The target was the phage PhiH1 repressor protein from Natrialbaceae, with the sequence: MRTHASWMSKNDDRILEYLAHHGPQRALELRSALADRSAALDFRPMYLQKRLEILADAGLVSYDGLKYDVSSRGRAYLAGEFDASTLSRRRSS

The starting binder was an antibody Fv: VH: QVQLQQSGPRLVRPSQTLSLTCAISGDSISNHYRYWSWIRQSPSRGLEWLGRTSLGFDGDNDYAVSVKSRITVNPDTSRNQFTLQLNSVTPEDTALYYCARTDEQNGNSGFDYWGQGTLVTVSS VL: QSALTQPASVSGSPGQSITISCTGTSSDVGRYDFVSWYQQHPDKAPKVLLYDVTKRSSGVSSRFSGSKSGNTASLTISGLQAEDQADYHCSSYAYLTLMVFGGGTKLTVL

Computed backbone of the complex, before any changes:
């Protein structure tokens, strides 16, 4: 059973799940793919960008300068093997 | 067709709360793809984004770091409007205040509609 | 104080082309394609001209065009007209601060 941090959204789980199943994505590819799955996942572009950056700052997503992917911590979170409730968002420069 | 009509007091004393209202016509505050922002303008600082609200997805309120501890932006779905509350004001908060819309349904990241502006003076 | 740097003033003669720059960092203009441009006449609210770097808002003349290279976005006004005399502002999405504006540019039509 996954344990959310207080700053997490239900939509974060959908983002992490998609990346875990399909591998690295550009933000635009990810937006399009999520929208194709459900109208409830037709995220606004700036909203999705914000969620990806929050997840990356928390170490649940990795970013290589082009594509986003789920991290090892993110995979452990999805499997219920990492307690995200202890995470705080990090700021990076 | 879309119009943002502002209202609220023009003079506020230091340490009090500045409260402004933006009434929306021709659009819905509950629209899944909209953000509703407050922006202010002064000669010394130019245009300054203060914060926004959205009722799409999870609800989504964001505030500028410079005012984060003092600001609240609240939607009011029953009146199709949103408000700015800025606590503990000082003369540095004297500015022309605007409300504005962002419409991401068509990929537009800009502020495509603006209210008429409200000049708020913070003075004893 | 403004996060994005614009020239304080620019001038041109009717019929000429002018360009206004908006320089940010790799955390805003250089990172995202969420740059917008606004025209503001005296005593009026700003009006969006361009969004997403290059896209013209509805009803905006094709004389207004936008581009970006590195950390600098540019607004170009061709066929300059007297009515173009106004203040021009840029904005960008920014990591951590969400939305930031430039300091503004006063355009004078000579």
């Amino acid at each position: 059973m996954r344990t959310h941090a207080s700053w997490m959204s239900k939509n974060d789980d959908r983002i992490l799940e998609y990346l875990a199943h399909h591998g690295p994505q550009r933000a635009l590819e990810l937006r399009s793919a999520l929208a194709d799955r459900s109208a409830a996942l037709d995220f606004r572009p700036m909203y999705l960008q914000k969620r990806l950056e929050i997840l990356a700052d928390a170490g649940l997503v990795s970013y290589d300068g082009l594509k986003y992917d789920v991290s090892s911590r993110g995979r452990a979170y999805l499997a219920g093997e990492f307690d995200a409730s202890t995470l705080s968002r990090r700021r990076s420069s | 067709q879309v119009q943002l009509q502002q209202s609220g007091p023009r003079l506020v004393r230091p340490s009090q709360t500045l409260s402004l209202t933006c009434a929306i016509s021709g659009d819905s505050i509950s629209n899944h793809y909209r953000y509703w922002s407050w922006i202010r303008q002064s000669p010394s600082r130019g245009l300054e984004w203060l914060g926004r609200t959205s009722l799409g997805f999870d609800g989504d309120n964001d505030y500028a770091v410079s005012v984060k501890s003092r600001i609240t932006v609240n939607p009011d779905t029953s009146r199709n409007q949103f408000t700015l509350q800025l606590n503990s004001v000082t003369p540095e908060d004297t500015a022309l205040y605007y409300c504005a819309r962002t419409d991401e349904q068509n990929g537009n990241s800009g502020f495509d509609y603006w209210g008429q502006g409200t000049l708020v003076t913070v003075s004893s | 104080q403004s996060a994005l740097t614009q020239p304080a003033s620019v001038s041109g003669s009717p019929g000429q082309s002018i360009t206004i720059s908006c320089t940010g960092t790799s955390s805003d203009v250089g990172r995202y394609d969420f740059v917008s441009w606004y025209q503001q006449h005296p005593d009026k609210a700003p009006k969006v001209l361009l969004y997403d770097v290059t896209k013209r808002s509805s009803g905006v003349s094709s004389r207004f065009s936008g581009s970006k290279s590195g950390n600098t976005a540019s607004l170009t006004i061709s066929g300059l007209q007297a009515e173009d005399q106004a203040d021009y502002h840029c904005s960008s999405y920014a990591y951590l601060t969400l939305m930031v504006f430039g300091g503004g540019t006063k355009l004078t039509v000579l």

The site centered on target residues D42 to D57, where a loop carrying F43 and R44 led into a helix. That helix presented P45, M46 and Y47, then the basic K50 and the acidic E53 and D57. The heavy chain (HC) covered mainly D42 to K50, and the light chain (LC) lay along P45 to E53.

Binder residues always carry HC or LC here, and residues without a prefix belong to the target. Numbering is sequential along each chain. All structures and changes in binding were computed, and none was measured in the lab. Each variant was made from the baseline, the best design up to that point, and compared with it.

The substitution HC H32K, in CDR-H1, was favored by the calculation and became the baseline. The histidine had only grazed R44, whereas the lysine hydrogen-bonded to the backbone of A39. Its longer, flexible side chain probably brought a donor within reach of the target loop.

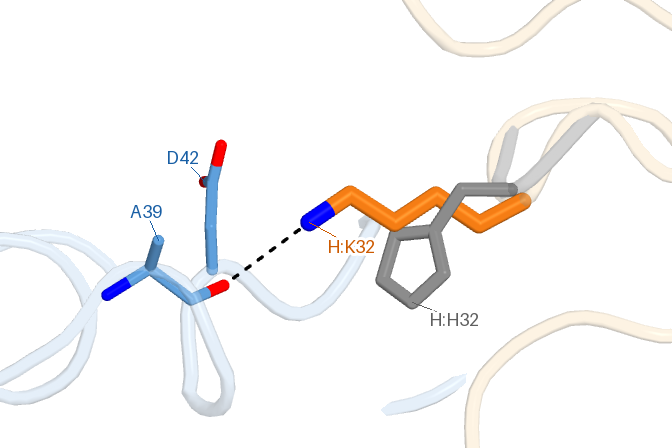
HC H32K beside target A39 and D42, with the old side chain gray, the new one orange and target residues blue. Dashes in these pictures mark polar contacts in a single prediction; the description keeps to bonds found in a majority of the models.

HC G59D with HC N61Y, both in CDR-H2, was favored, and the pair was carried forward. Neither original residue had held a steady contact. The aspartate formed salt bridges with K50 and R51, the tyrosine brushed K50, and HC Y35 gained a hydrogen bond to the Y47 backbone. Charge pairing is a plausible explanation, although the substitutions were not tested separately.

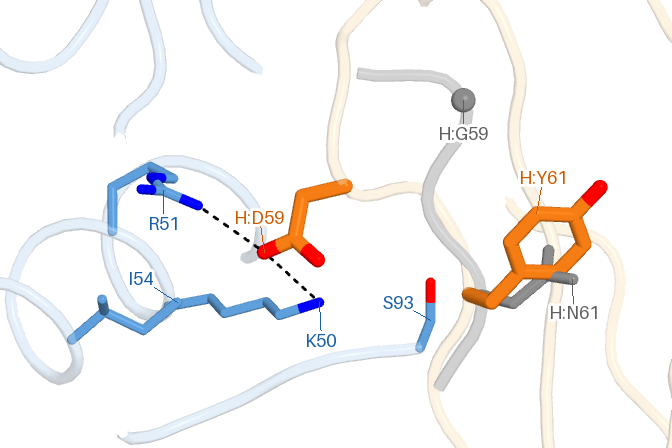
HC G59D and HC N61Y near target K50, R51 and I54, with the old binder laid onto the new pose.

Combining HC E104M in CDR-H3 with LC L96E in CDR-L3 was disfavored. Methionine still lay against R44, P45 and M46 but lost the glutamate's hydrogen bond to the M46 backbone. The LC substitution traded marginal contacts with E53 and D57 for one with R90. The missing bond seems the likelier cost, though either change could have contributed.

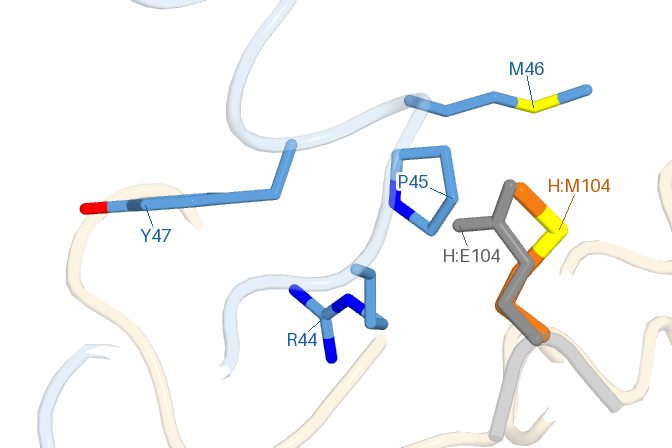
HC E104M with target R44, P45, M46 and Y47.

HC E104V alone was strongly disfavored. The antibody could not be placed reliably, so there were no new contacts to interpret. A short, branched valine presumably could supply neither the glutamate's reach nor its hydrogen bond.

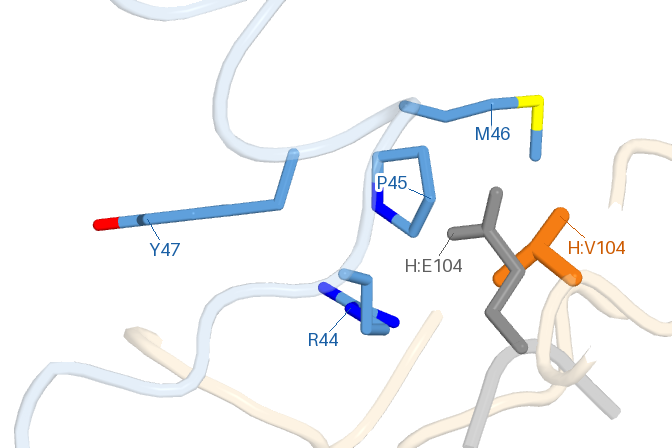
HC E104V beside target residues R44 to Y47.

For HC E104D, the calculation favored the baseline. Aspartate kept the charge and the packing, and bonded to the backbones of both M46 and Y47. However, HC Y35 lost its own bond to Y47, and HC R52 came close to the like-charged K50. The shorter acid may have reached its partners at the expense of the surrounding fit.

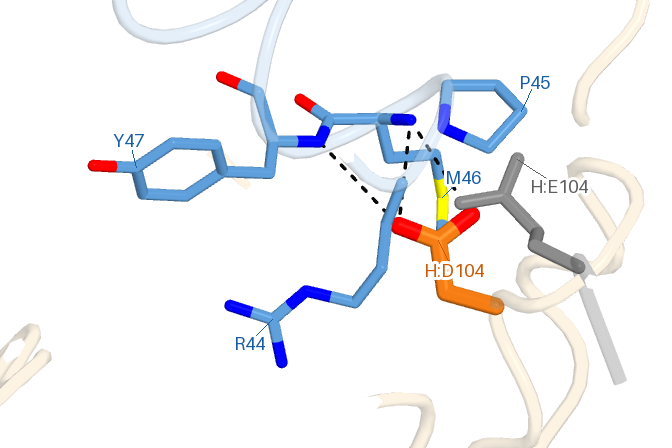
HC E104D with target R44, P45, M46 and Y47.

In CDR-H2, HC F57E was disfavored. The phenylalanine had rested against F43, R44 and Y47. Glutamate kept contact with both aromatic residues and formed a salt bridge with R44, while HC Y35 lost its hydrogen bond to that arginine. The new ion pair apparently did not make up for these changes.

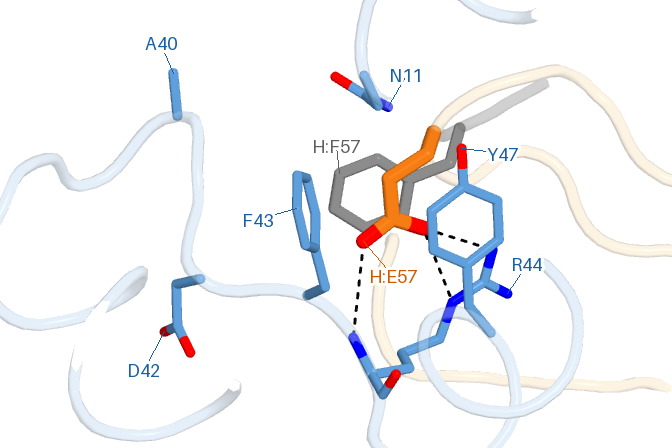
HC F57E among target F43, R44 and Y47.

HC F57R together with HC D58S was heavily disfavored, and no dependable model of the complex emerged. The pair removed both the ring and an aspartate that had hydrogen-bonded to S9 and Y47. It also made the loop more positive near R44, which may have caused repulsion.

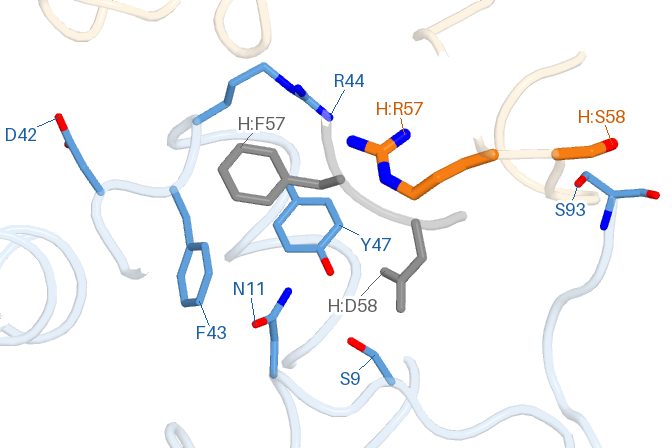
HC F57R and HC D58S laid onto the earlier design's pose, near target S9, F43, R44 and Y47.

A variant carrying HC R34E and LC Y93W was disfavored. HC position 34 only skimmed R44 with either charge. In CDR-L3, tryptophan preserved the tyrosine's contact with M46 and its bond to E53, but leaned on K50 in place of Q49. LC L96 gained contacts, while HC Y35 lost its hold on M46 and Y47, and LC F34 left P45. The larger ring may have unsettled its neighbors, though its effect was not isolated.

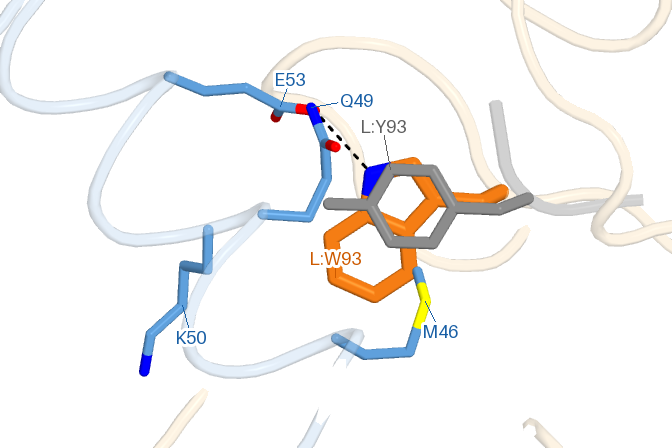
LC Y93W with target M46, Q49, K50 and E53.

Pairing HC S54Y with HC F57V was disfavored by a wide margin. The new tyrosine lay against R44 and Y47 and bonded to K50, but the valine retained only F43 of the phenylalanine's partners. Hydrogen bonds to R44 from both HC S54 and HC Y35 disappeared. Relocating the aromatic bulk seems to have disrupted the polar contacts around the arginine.

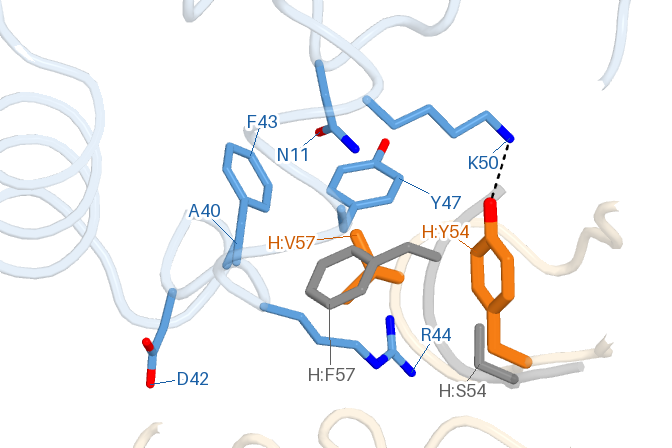
HC S54Y and HC F57V near target F43, R44, Y47 and K50.

HC F57H with LC Y32D, the latter in CDR-L1, was disfavored by the calculation. Histidine maintained the ring contacts and added hydrogen bonds to R44, although HC Y35 lost its bond there. The LC tyrosine had bonded to E53, whereas the aspartate bonded to Q49 and put a negative charge beside E53. That repulsion plausibly outweighed any gain.

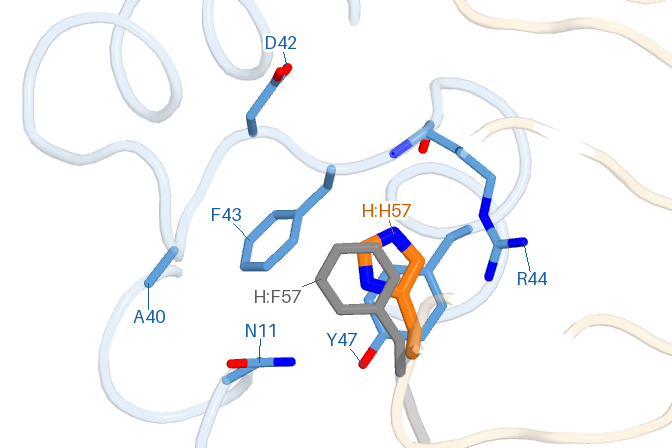
HC F57H beside target F43, R44 and Y47.

In CDR-L3, LC Y95K with LC T97G was strongly favored, and this variant became the baseline. Lysine stayed against E53 and replaced the tyrosine's hydrogen bond to D57 with a salt bridge. The threonine had made no stable contact, and the glycine only brushed K50 and E53. Between the two substitutions, LC L96 gained a backbone hydrogen bond to E53 and settled against I54. Both charge pairing and the backbone freedom of glycine could have helped.

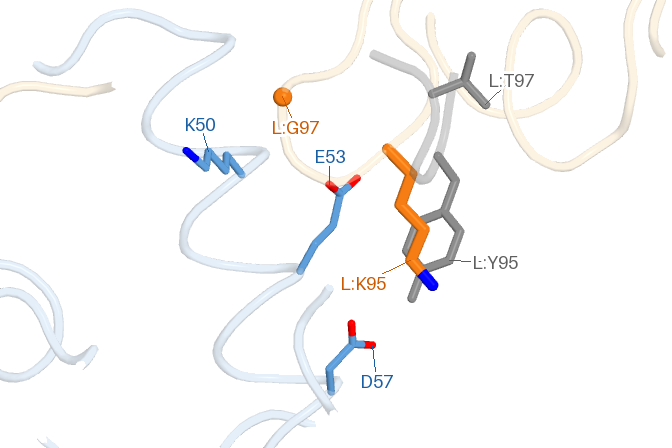
LC Y95K and LC T97G with target K50, E53 and D57.

HC S54D plus HC F57E was about neutral, so the baseline stayed. Aspartate turned the serine's hydrogen bond with R44 into a salt bridge. The glutamate remained against F43 and Y47 and bonded to K10 and N11, while HC Y35 lost its bond to R44. Since HC F57E alone had been disfavored, the aspartate may have compensated, but the baseline had also changed in between.

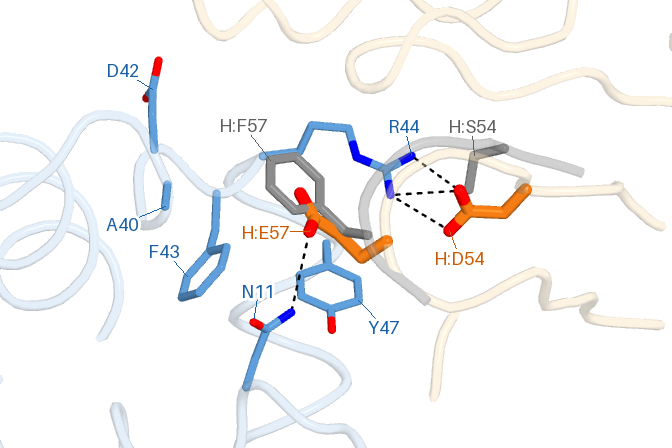
HC S54D and HC F57E near target N11, F43, R44 and Y47.

The combination of HC S109Y and LC Y32F was disfavored. In CDR-H3, the small serine had fitted against M46, and tyrosine found no lasting contact. The LC phenylalanine kept Q49 but, lacking a hydroxyl, lost the bond to E53 along with the packing there. Either loss could account for the result.

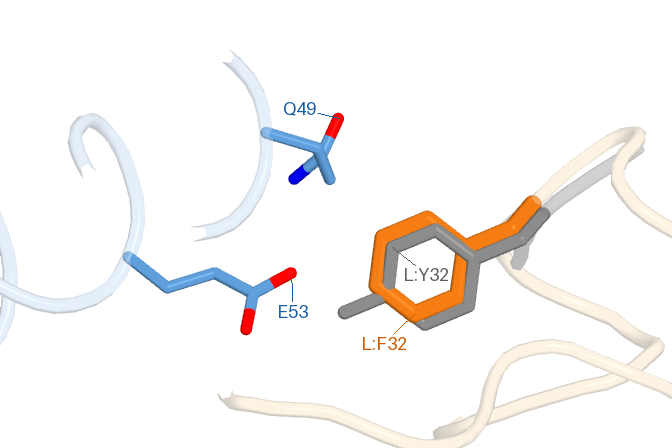
LC Y32F with target Q49 and E53.

HC F57Y with the reversion LC K95Y left predicted binding essentially unchanged and was not kept. The HC tyrosine preserved the ring contacts and added bonds to the D42 and R44 backbones. The LC tyrosine exchanged the salt bridge to D57 for a hydrogen bond and packing. The two effects may have cancelled, or the lysine may have mattered less than LC G97 in the earlier gain.

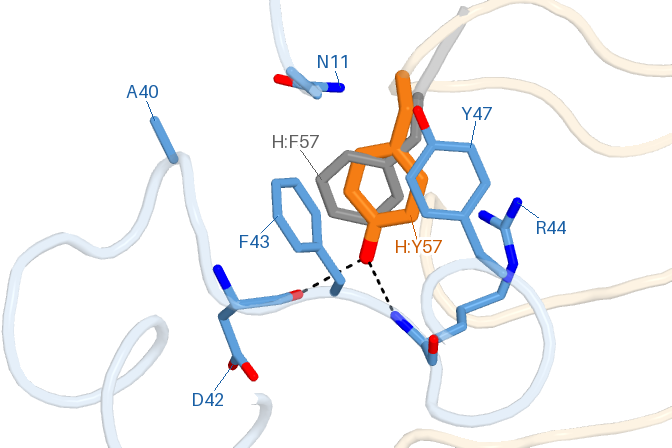
HC F57Y beside target D42, F43, R44 and Y47.

When HC F57Y was paired with HC S109P, the variant was disfavored. Tyrosine again kept the ring contacts and bonded to the D42 backbone, and proline still touched M46, but LC Y93 lost a hydrogen bond to the K50 backbone. Proline may have constrained CDR-H3 unhelpfully, although the contacts explain little here.

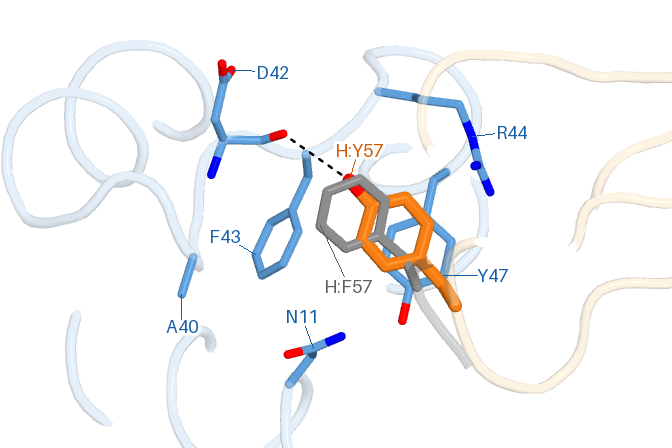
HC F57Y among target D42, F43, R44 and Y47.

HC F57D alone made no appreciable difference and was not retained. Aspartate gave up the packing against F43, R44 and Y47 and merely grazed N11 and A40. Its neighbor HC D58 shifted its packing from S9 to Y47, and R44 gained a bond from the HC R34 backbone while losing one from HC Y35. These adjustments may have offset the missing ring.

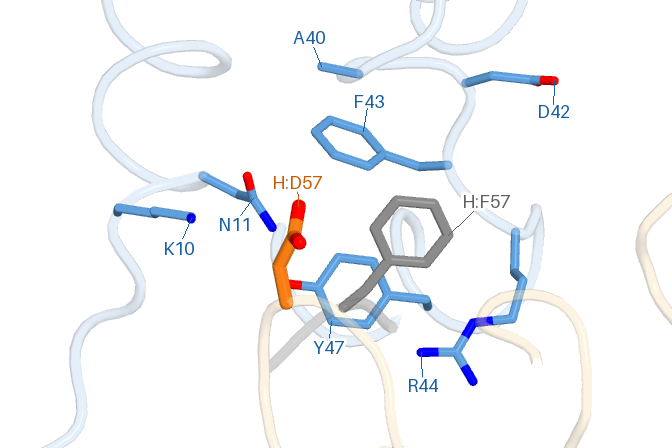
HC F57D near target N11, A40, F43, R44 and Y47.

HC L55V with HC F57D came out roughly level with the baseline, which remained in place. The leucine's backbone bond to R44 and the ring contacts were lost, and neither new residue engaged the target steadily. HC D58 and HC D60 both gained packing against Y47, suggesting that CDR-H2 could redistribute its contacts.

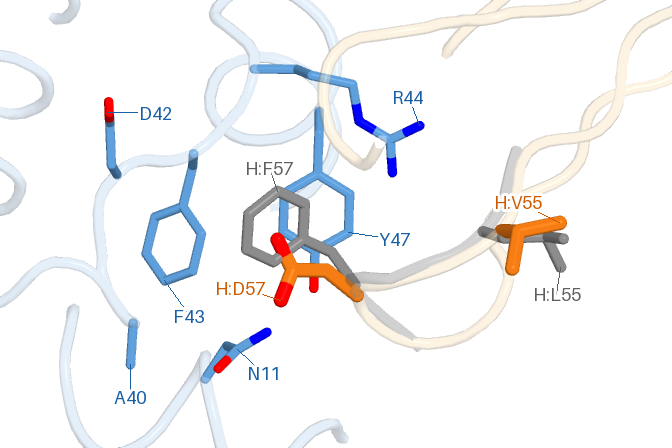
HC L55V and HC F57D with target F43, R44 and Y47.

The best design overall carried HC H32K, HC G59D, HC N61Y, LC Y95K and LC T97G. The calculation strongly favored it over the start and predicted its interface with confidence. Its sequence was: VH: QVQLQQSGPRLVRPSQTLSLTCAISGDSISNKYRYWSWIRQSPSRGLEWLGRTSLGFDDDYDYAVSVKSRITVNPDTSRNQFTLQLNSVTPEDTALYYCARTDEQNGNSGFDYWGQGTLVTVSS VL: QSALTQPASVSGSPGQSITISCTGTSSDVGRYDFVSWYQQHPDKAPKVLLYDVTKRSSGVSSRFSGSKSGNTASLTISGLQAEDQADYHCSSYAKLGLMVFGGGTKLTVL

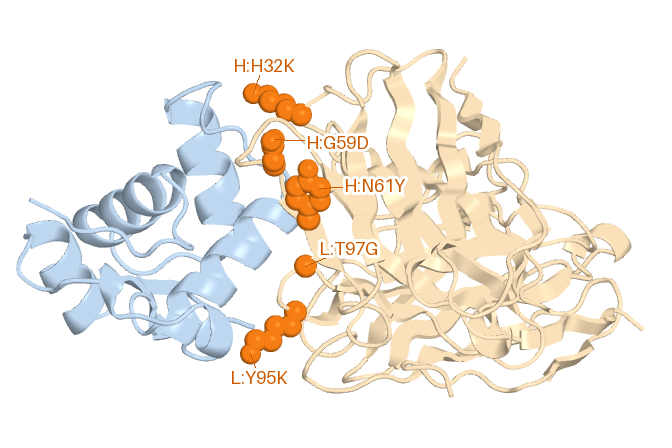
The whole final complex, with the target pale blue, the binder pale orange and side chains that differ from the start as orange spheres.

Around the target loop and the start of the helix, the predictions favored hydrogen bonding combined with close packing. HC K32 reached A39, HC Y33 held D42, and HC Y35 and HC S54 bonded to R44. Glutamate was preferred at HC position 104, where it met the M46 backbone, and even aspartate fell short. HC S109, LC F34 and LC Y93 helped enclose M46. HC position 57 was more forgiving: phenylalanine packed well, but aspartate was tolerated in the final background. Acidic CDR-H2 residues appeared to suit this basic region, although the HC D59 salt bridges did not persist in the final model, where the framework residue HC D62 paired with K50.

Farther along the helix, the predictions favored tyrosines at LC positions 32 and 93 bonding to E53, and the combination of LC K95 facing D57 with a flexible LC G97. They argued against nonpolar replacements for HC E104. On the less direct evidence of paired substitutions, they also argued against an acid next to E53, a more positive CDR-H2 near R44, a bulky ring at HC position 54, and tyrosine or proline at HC position 109.